# Fitting an antibody to a fungal stress-response protein

The target was a stress-response A/B barrel domain-containing protein from Rhizoctonia solani. Its site posed a mixed chemical problem: an alanine-rich helical surface lay among lysines and acidic residues, beside a polar loop. An antibody Fv had to cover the nonpolar surface without leaving the charges stranded. All structures and binding outcomes here were computed, and none was measured.

Target sequence: MIIHCVLFKINDGDEEYKKKIRAAIEAALRAVPTISKEAEFGPPISLGDSKEYDFALIARFPDRTALDAYAKDPKHEEAKEKVIYPNVKREETIVYDLEYGANSEA

Starting Fv: VH: EVQLVESGGGLVQPGGSLRLSCAASGFTFSDFGMSWVRQAPGKGLEWVSVIYKSGITYYADSVKGRFTISRHNSKNTLYLQMNSLRAEDTAVYYCARGAFVMDVWGQGTTVTVSS VL: DIVMTQSPSFLSASVGDRVTITCRASQGISIYLAWYQQKPGKAPKLLIYAAALLESGVPSRFSGSGSGTEFTLTISSLQPEDFATYYCQQSFDIRGKTFGQGTKLEIK

Co-folded model of the target and the binder:
């Protein structure tokens, strides 16, 4: 099992305008055929602890093959080029993929 | 109370130049990307240019090389420098807030290019 | 160049009618479509972004749908203040965010 975690800093706007950007990014990524049905998106609960990250994606994939299929999906590449990269601080975007089950010995 | 007010329109001959200004108020101007959109008499809307908060700019092919978008954040002002004007540049020019979608618009300023 | 084509160009309807305006893109644009309303002598107003998401303060009688190349704006029960020209705009190509030619909606 893989958890795909992405944290974004949205470039432009005040909080109200950033809601539009968050909604557009979510809509674009949910339209990618290979995204996990269980993908979740949202802003941080605590703005003070977020280190200026103001939007996250959390998605689960059964294995690395499924994650790779998503990463290479042409619709995912379109979402990045047309919606995400123009609207987020690209160099500060965090991608944190973890694999679990192998460490579940407790 | 977010407002955008365009100015600098007028009558100019073909080949001439004008600089449009857009005065912003009621929001933190430096936080937003900004756009120019024009509308020729009796015609539809035409996207012209955008400047992002980062300073990255893009232009419609019809104006590329002739128009320059810029901003002065401490003056809360967006600019459009229009050079080598042509009859087909005749339009009402709107400034709009937002680079992705334009959620606030000014009332427009009229540019007429005619001999 | 992504060409946006609206239909119909002109529509006459009565208060209370359900109206549908369509927008077609010359190539796939995923969900990167916005709708704007413009009344005579006024600036445009954002209605819908990302194909289906309502702008704050826009009445719920407005809705958008579609993806790819075909998109619709629907007004479920037309009100007197809805008579205007409507424009779609693609934001797929950040270098050329083209508009449709407009649909003028008039009272019958």
């Amino acid at each position: 099992m893989i958890i795909h975690c992405v944290l974004f800093k949205i470039n432009d706007g005040d909080e109200e305008y950033k809601k539009k950007i968050r909604a557009a990014i979510e809509a674009a990524l949910r339209a990618v055929p290979t995204i996990s049905k269980e993908a979740e998106f949202g802003p941080p609960i605590s703005l003070g602890d977020s280190k200026e990250y103001d939007f996250a994606l959390i998605a689960r994939f059964p294995d690395r093959t499924a994650l790779d299929a998503y990463a290479k999906d042409p619709k995912h590449e379109e979402a990045k080029e047309k919606v995400i990269y123009p609207n987020v601080k690209r160099e500060e975007t965090i991608v944190y993929d973890l694999e679990y089950g192998a460490n579940s010995e407790a | 109370e977010v407002q955008l007010v365009e100015s600098g329109g007028g009558l100019v001959q073909p080949g001439g130049s004008l600089r449009l200004s857009c005065a912003a108020s009621g929001f933190t101007f430096s936080d937003f990307g900004m756009s120019w959109v024009r509308q020729a008499p009796g015609k539809g809307l035409e996207w012209v240019s955008v400047i992002y908060k980062s300073g990255i700019t893009y232009y419609a092919d019809s104006v590329k090389g002739r128009f320059t978008i810029s901003r002065h954040n401490s003056k809360n002002t967006l600019y459009l420098q229009m050079n080598s004007l042509r009859a087909e540049d005749t339009a009402v020019y709107y400034c709009a807030r937002g680079a992705f979608v334009m959620d606030v618009w000014g009332q427009g300023t009229t540019v007429t290019v005619s001999s | 160049d992504i060409v946006m084509t609206q239909s119909p160009s002109f529509l006459s309807a009565s208060v209370g009618d359900r109206v549908t305006i369509t927008c077609r893109a010359s190539q796939g644009i995923s969900i990167y479509l916005a709708w704007y309303q413009q009344k005579p002598g006024k600036a445009p107003k954002l209605l819908i972004y990302a194909a289906a998401l309502l702008e704050s303060g826009v009445p719920s009688r407005f809705s958008g749908s579609g993806s790819g190349t075909e998109f619709t704006l629907t007004i479920s029960s037309l009100q007197p203040e809805d008579f205007a020209t409507y424009y779609c705009q693609q934001s797929f190509d950040i270098r050329g965010k083209t508009f449709g030619q407009g649909t003028k909606l008039e009272i019958k």

Numbering is sequential along each chain. Antibody residues are marked heavy or light, and unmarked residues belong to the target. Each swap was made in the best design so far, called the reference, and judged against it.

## 1. Heavy R97->I

Heavy R97, at the base of CDR-H3, only grazed D14. The predicted effect of heavy R97->I on binding was a large reduction. The variant had no reliable pose, so its contacts could not be read. The arginine may have supported the loop or complemented the nearby acidic residues, and the reference kept it.

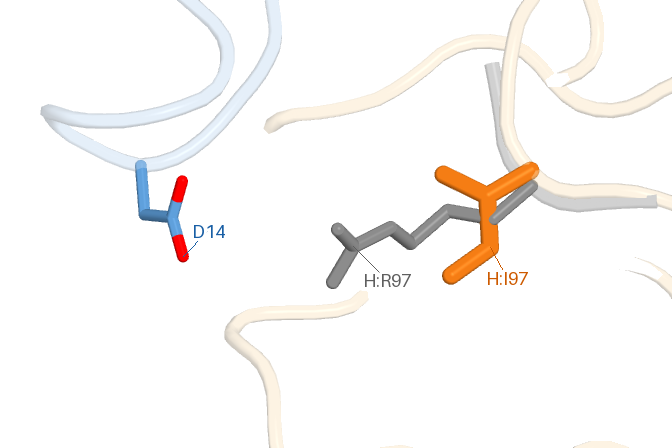
Heavy R97->I near D14, overlaid on the earlier pose, with the old side chain gray, the new one orange and target residues blue. Throughout, dashed lines are the polar contacts of just the one model drawn; a bond that most other predictions lack is treated as absent in the text.

## 2. Light F92->Y

Light F92, in CDR-L3, lay against E78 and K82. Predicted affinity increased after the swap, and the variant became the reference. Tyrosine touched the same two residues, so the contacts alone did not explain the gain. Plausibly, its hydroxyl suited these charged neighbours while its ring preserved the packing.

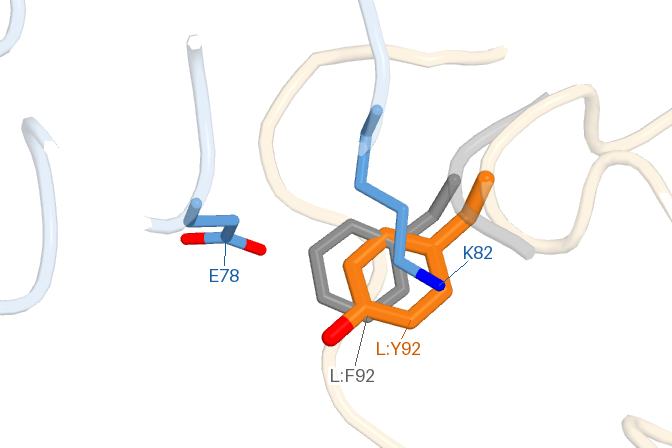
Light F92->Y beside E78 and K82.

## 3. Heavy V101->I

Heavy V101, in CDR-H3, rested on Y17 and hydrogen-bonded to it through the backbone. In the model, heavy V101->I seemed to enhance affinity greatly, and it was carried forward.

Isoleucine kept both interactions and also reached K20 and I21. Its extra carbon probably filled space between these helix side chains, since even lysine offers a nonpolar stem. Nearby, light E55 gained packing against K20, while heavy F100 picked up N87 but lost A24 and its backbone hydrogen bond to Y17.

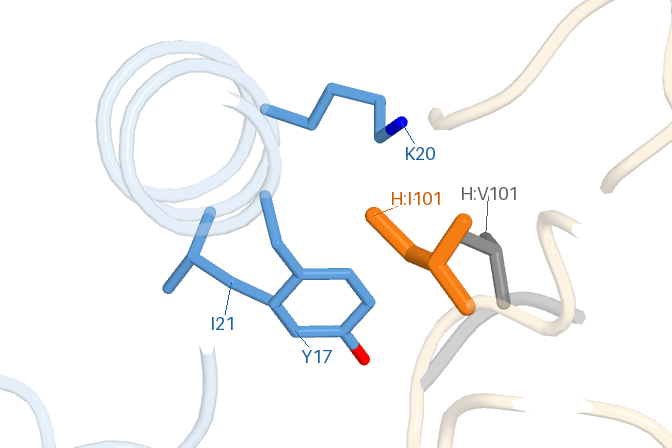
Heavy V101->I beside Y17, K20 and I21.

## 4. Heavy F32->Y

Heavy F32, in CDR-H1, sat against G13, D14 and Y17. Introduced into the reference, tyrosine produced a predicted loss in binding and was set aside. It hydrogen-bonded to both the backbone and side chain of D14, but no longer packed against that residue, and heavy F100 lost I21. The new bonds apparently did not repay the lost packing and the cost of stripping water from polar groups.

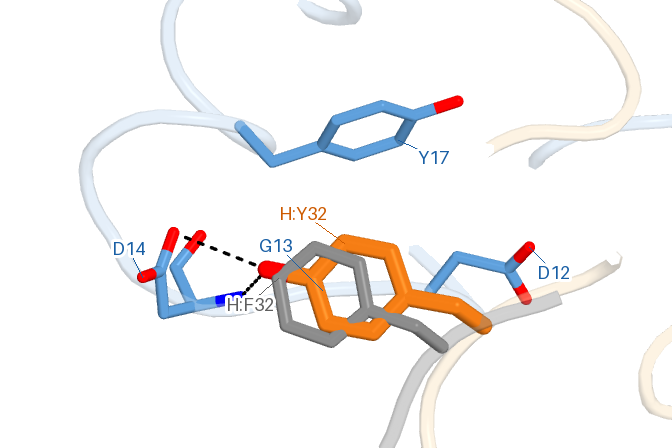
Heavy F32->Y with D12, G13, D14 and Y17.

## 5. Light Y92->L

In the current reference, light Y92 packed against E78 and K82 and also showed a hydrogen bond to E78. The computed effect of light Y92->L was a large reduction in binding, so tyrosine stayed. Leucine touched only K82, while heavy I101 lost I21 and light Y32 lost K82. A shorter side chain with neither ring nor hydroxyl probably could not span the two charged residues.

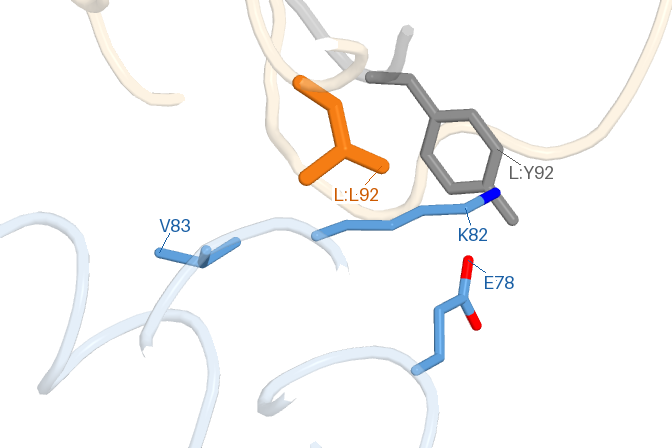
Light Y92->L with E78, K82 and V83.

## 6. Heavy I101->M

Heavy I101 contacted Y17, K20 and I21, with a backbone hydrogen bond to Y17. With methionine there, predicted affinity decreased sharply, and the reference stood. Packing against Y17 and K20 survived, but the I21 contact and the hydrogen bond disappeared. A flexible, unbranched chain may have fitted this space poorly despite being hydrophobic.

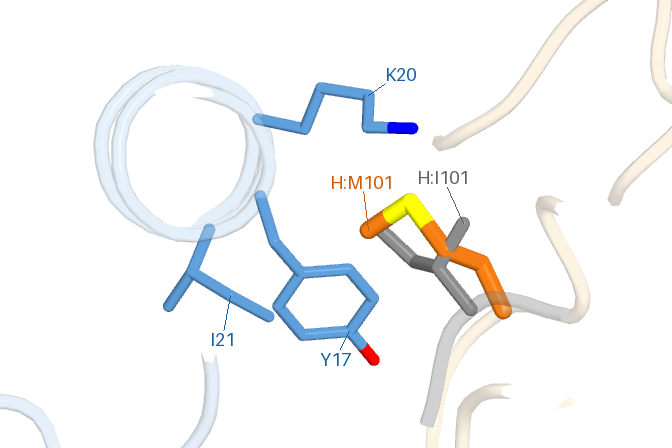
Heavy I101->M beside Y17, K20 and I21.

## 7. Heavy I101->L

This swap moved the branch point of heavy I101, the side chain nestled against Y17, K20 and I21. It seemed to leave modelled affinity essentially intact, and isoleucine was retained. Leucine reproduced all three packing contacts and the backbone hydrogen bond. A branched side chain of this size apparently served wherever its branch fell.

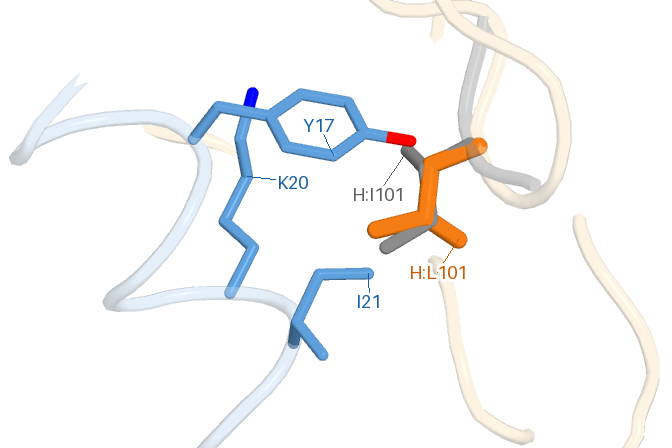
Heavy I101->L beside Y17, K20 and I21.

## 8. Light Y49->R

Light Y49, a framework residue, lay against K20. Arginine in its place produced a large predicted loss in binding and was dropped. No dependable pose emerged, leaving the reason uncertain. The swap removed an aromatic surface and put a positive charge beside a lysine, which may have disturbed the salt bridges K20 made with heavy D103 and light E55.

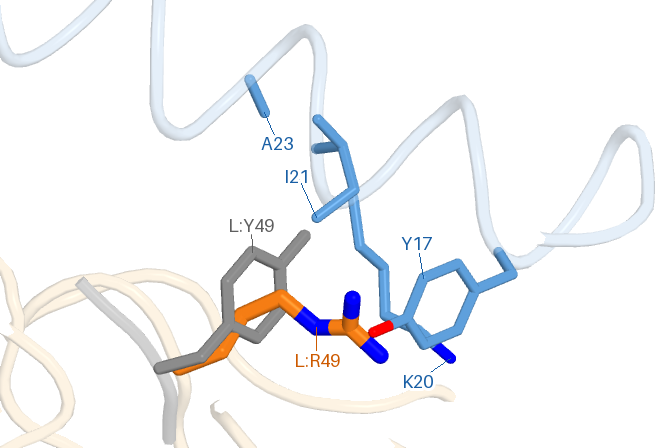
Light Y49->R, overlaid on the earlier pose, with Y17, K20, I21 and A23.

## 9. Heavy D31->F

Heavy D31, in CDR-H1, met G13 through a hydrogen bond between their backbones. The modelled effect of heavy D31->F was a large reduction in binding, and the reference was unchanged. Phenylalanine kept that bond and even added packing against G13, so the contacts did not account for the result. Losing the charge, or exposing a greasy ring at a polar edge, may have been costly.

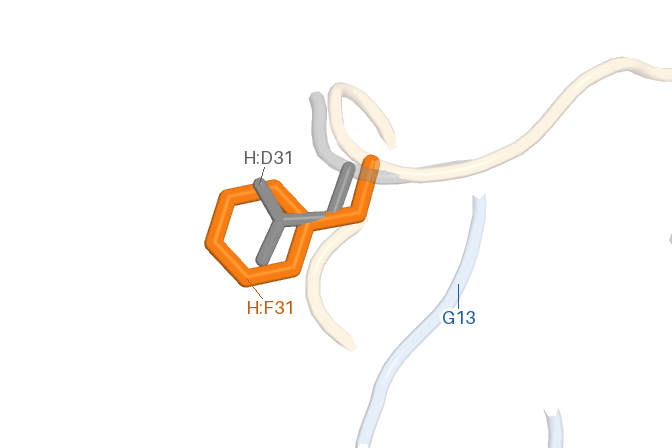
Heavy D31->F beside G13.

## 10. Heavy D103->F

Heavy D103, in CDR-H3, packed against Y17 and K20 and formed a salt bridge with K20. Computed affinity decreased steeply after the swap, which was not kept.

The ring touched Y17, K20 and I21, but the salt bridge was gone and the pose shifted. Heavy D31 traded its bond with G13 for bonds with N11 and D12, and heavy F32 lost G13 and D14. Added bulk and a missing countercharge probably combined to unseat the antibody.

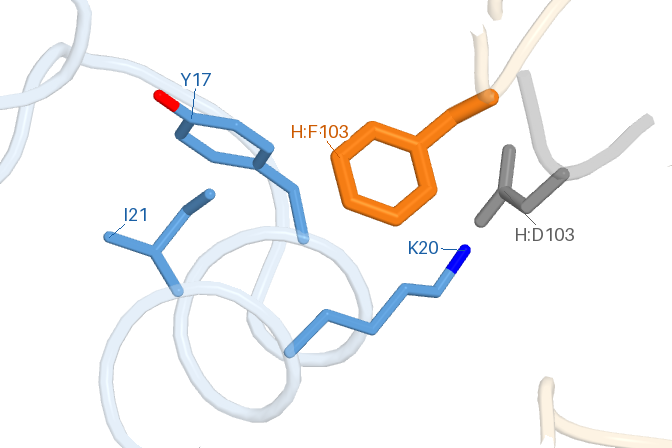
Heavy D103->F beside Y17, K20 and I21.

## 11. Heavy D31->N

Here heavy D31, whose backbone bonded to G13, was replaced by a neutral residue of similar shape. The swap seemed to diminish predicted affinity, so aspartate remained. The backbone bond persisted, and again the contacts offered no explanation. Since asparagine and phenylalanine both fell short, the negative charge itself may have mattered.

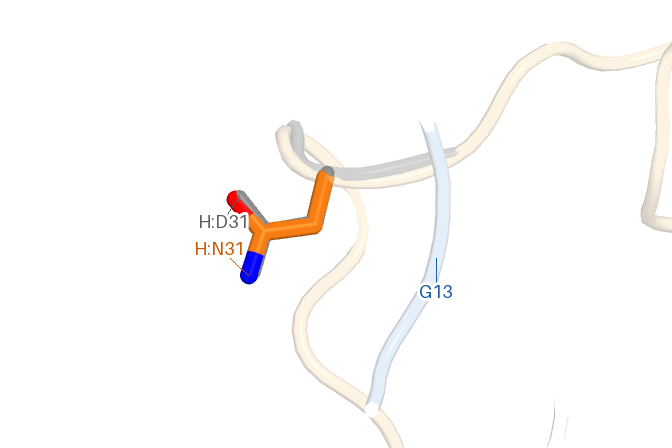
Heavy D31->N beside G13.

## 12. Heavy G33->S

Heavy G33, in CDR-H1, hydrogen-bonded to D12 through its backbone. Introduced into the reference, serine produced a computed loss in binding and was discarded. It added a side-chain hydrogen bond to D12, and heavy D31 gained packing against G13, but heavy F32 lost D14 and heavy F100 lost I21. Even a small side chain may have crowded this close approach.

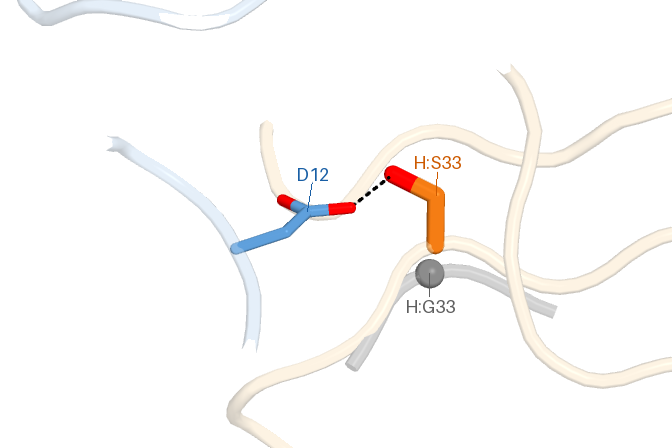
Heavy G33->S beside D12.

## 13. Heavy M102->E

Heavy M102, in CDR-H3, made no lasting contact with the target. The predicted effect of heavy M102->E on binding was an improvement, and this variant became the reference. Glutamate made no lasting contact either, but heavy F100 regained its backbone hydrogen bond to Y17. The benefit was presumably indirect, perhaps through loop shape or overall charge.

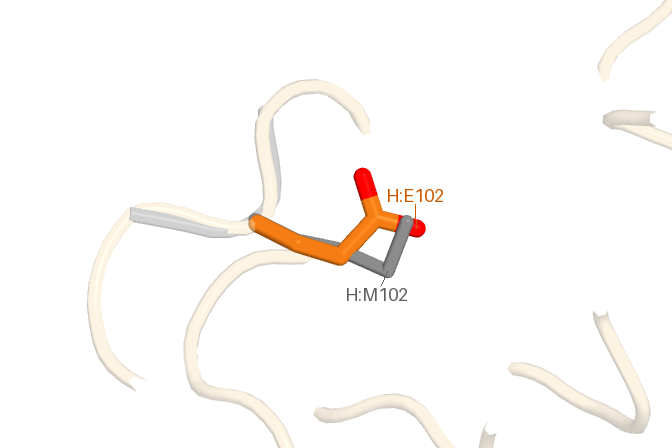
Heavy M102->E, with no target residue close enough to be drawn.

## 14. Light Y92->F

Light Y92 lay against E78 and K82, hydrogen-bonded to E78. On returning it to phenylalanine, predicted affinity decreased, so tyrosine was kept. The ring still touched both residues, but the hydrogen bond vanished and heavy I101 lost I21. Together with the leucine result, this suggested that the ring supplied the packing and the hydroxyl added a useful polar link.

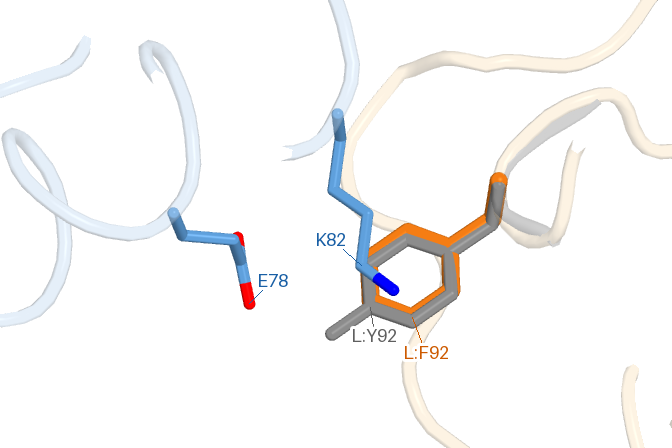
Light Y92->F beside E78 and K82.

## 15. Heavy I101->V

Heavy I101, which touched Y17, K20 and I21, was shortened to the original valine. This seemed to diminish modelled affinity greatly, and the reference stood. Valine kept its packing and backbone bond with Y17 but reached neither K20 nor I21. Among other shifts, heavy F100 exchanged V83 for A24, and heavy D103 lost its packing against K20. Branching was apparently insufficient without the reach of isoleucine or leucine.

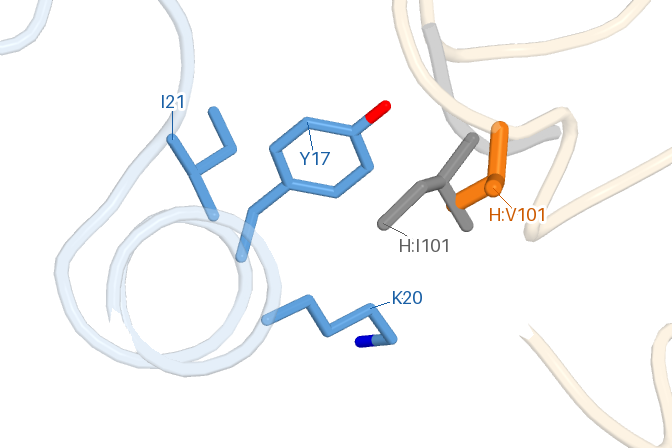
Heavy I101->V beside Y17, K20 and I21.

## The resulting design

The best design carried heavy V101->I/M102->E and light F92->Y. It was predicted to bind far better than the starting Fv, with a confidently modelled interface.

Final Fv: VH: EVQLVESGGGLVQPGGSLRLSCAASGFTFSDFGMSWVRQAPGKGLEWVSVIYKSGITYYADSVKGRFTISRHNSKNTLYLQMNSLRAEDTAVYYCARGAFIEDVWGQGTTVTVSS VL: DIVMTQSPSFLSASVGDRVTITCRASQGISIYLAWYQQKPGKAPKLLIYAAALLESGVPSRFSGSGSGTEFTLTISSLQPEDFATYYCQQSYDIRGKTFGQGTKLEIK

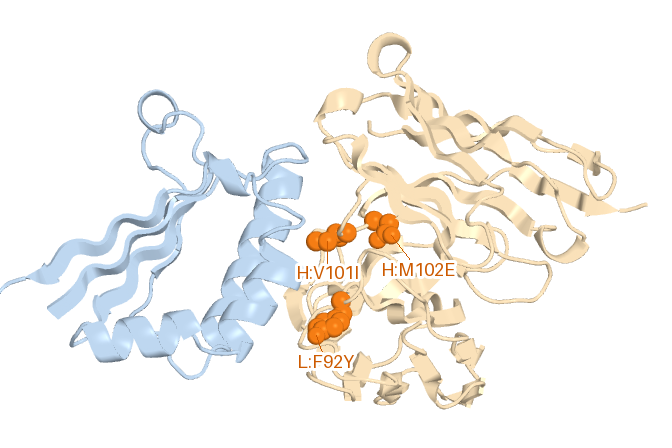
The final complex, with the target pale blue, the antibody pale orange and the side chains that differ from the start as orange spheres.

## What this target wants from a binder

At the centre, the predictions favored isoleucine or leucine at heavy 101, filling the space along Y17, K20 and I21 beside heavy F100. They favored surrounding K20 with the ring of light Y49 and the acids heavy D103 and light E55, although light E55 was never varied. At E78 and K82, they preferred tyrosine at light 92 for its ring and hydroxyl. Light I31, Y32, A50 and L53 covered the helical alanines and light I94 covered P86, all untested.

Along the loop from N11 to D14, where heavy K53 also made hydrogen bonds, the predictions favored keeping heavy D31, F32 and G33. Heavy R97 and E102 were preferred despite little or no direct contact.

The models argued against valine or methionine at heavy 101, a positive charge at light 49, and aromatic bulk in place of the aspartates at heavy 31 and 103. They also discouraged hydroxyls at heavy 32 and 33, where new hydrogen bonds came at the expense of packing.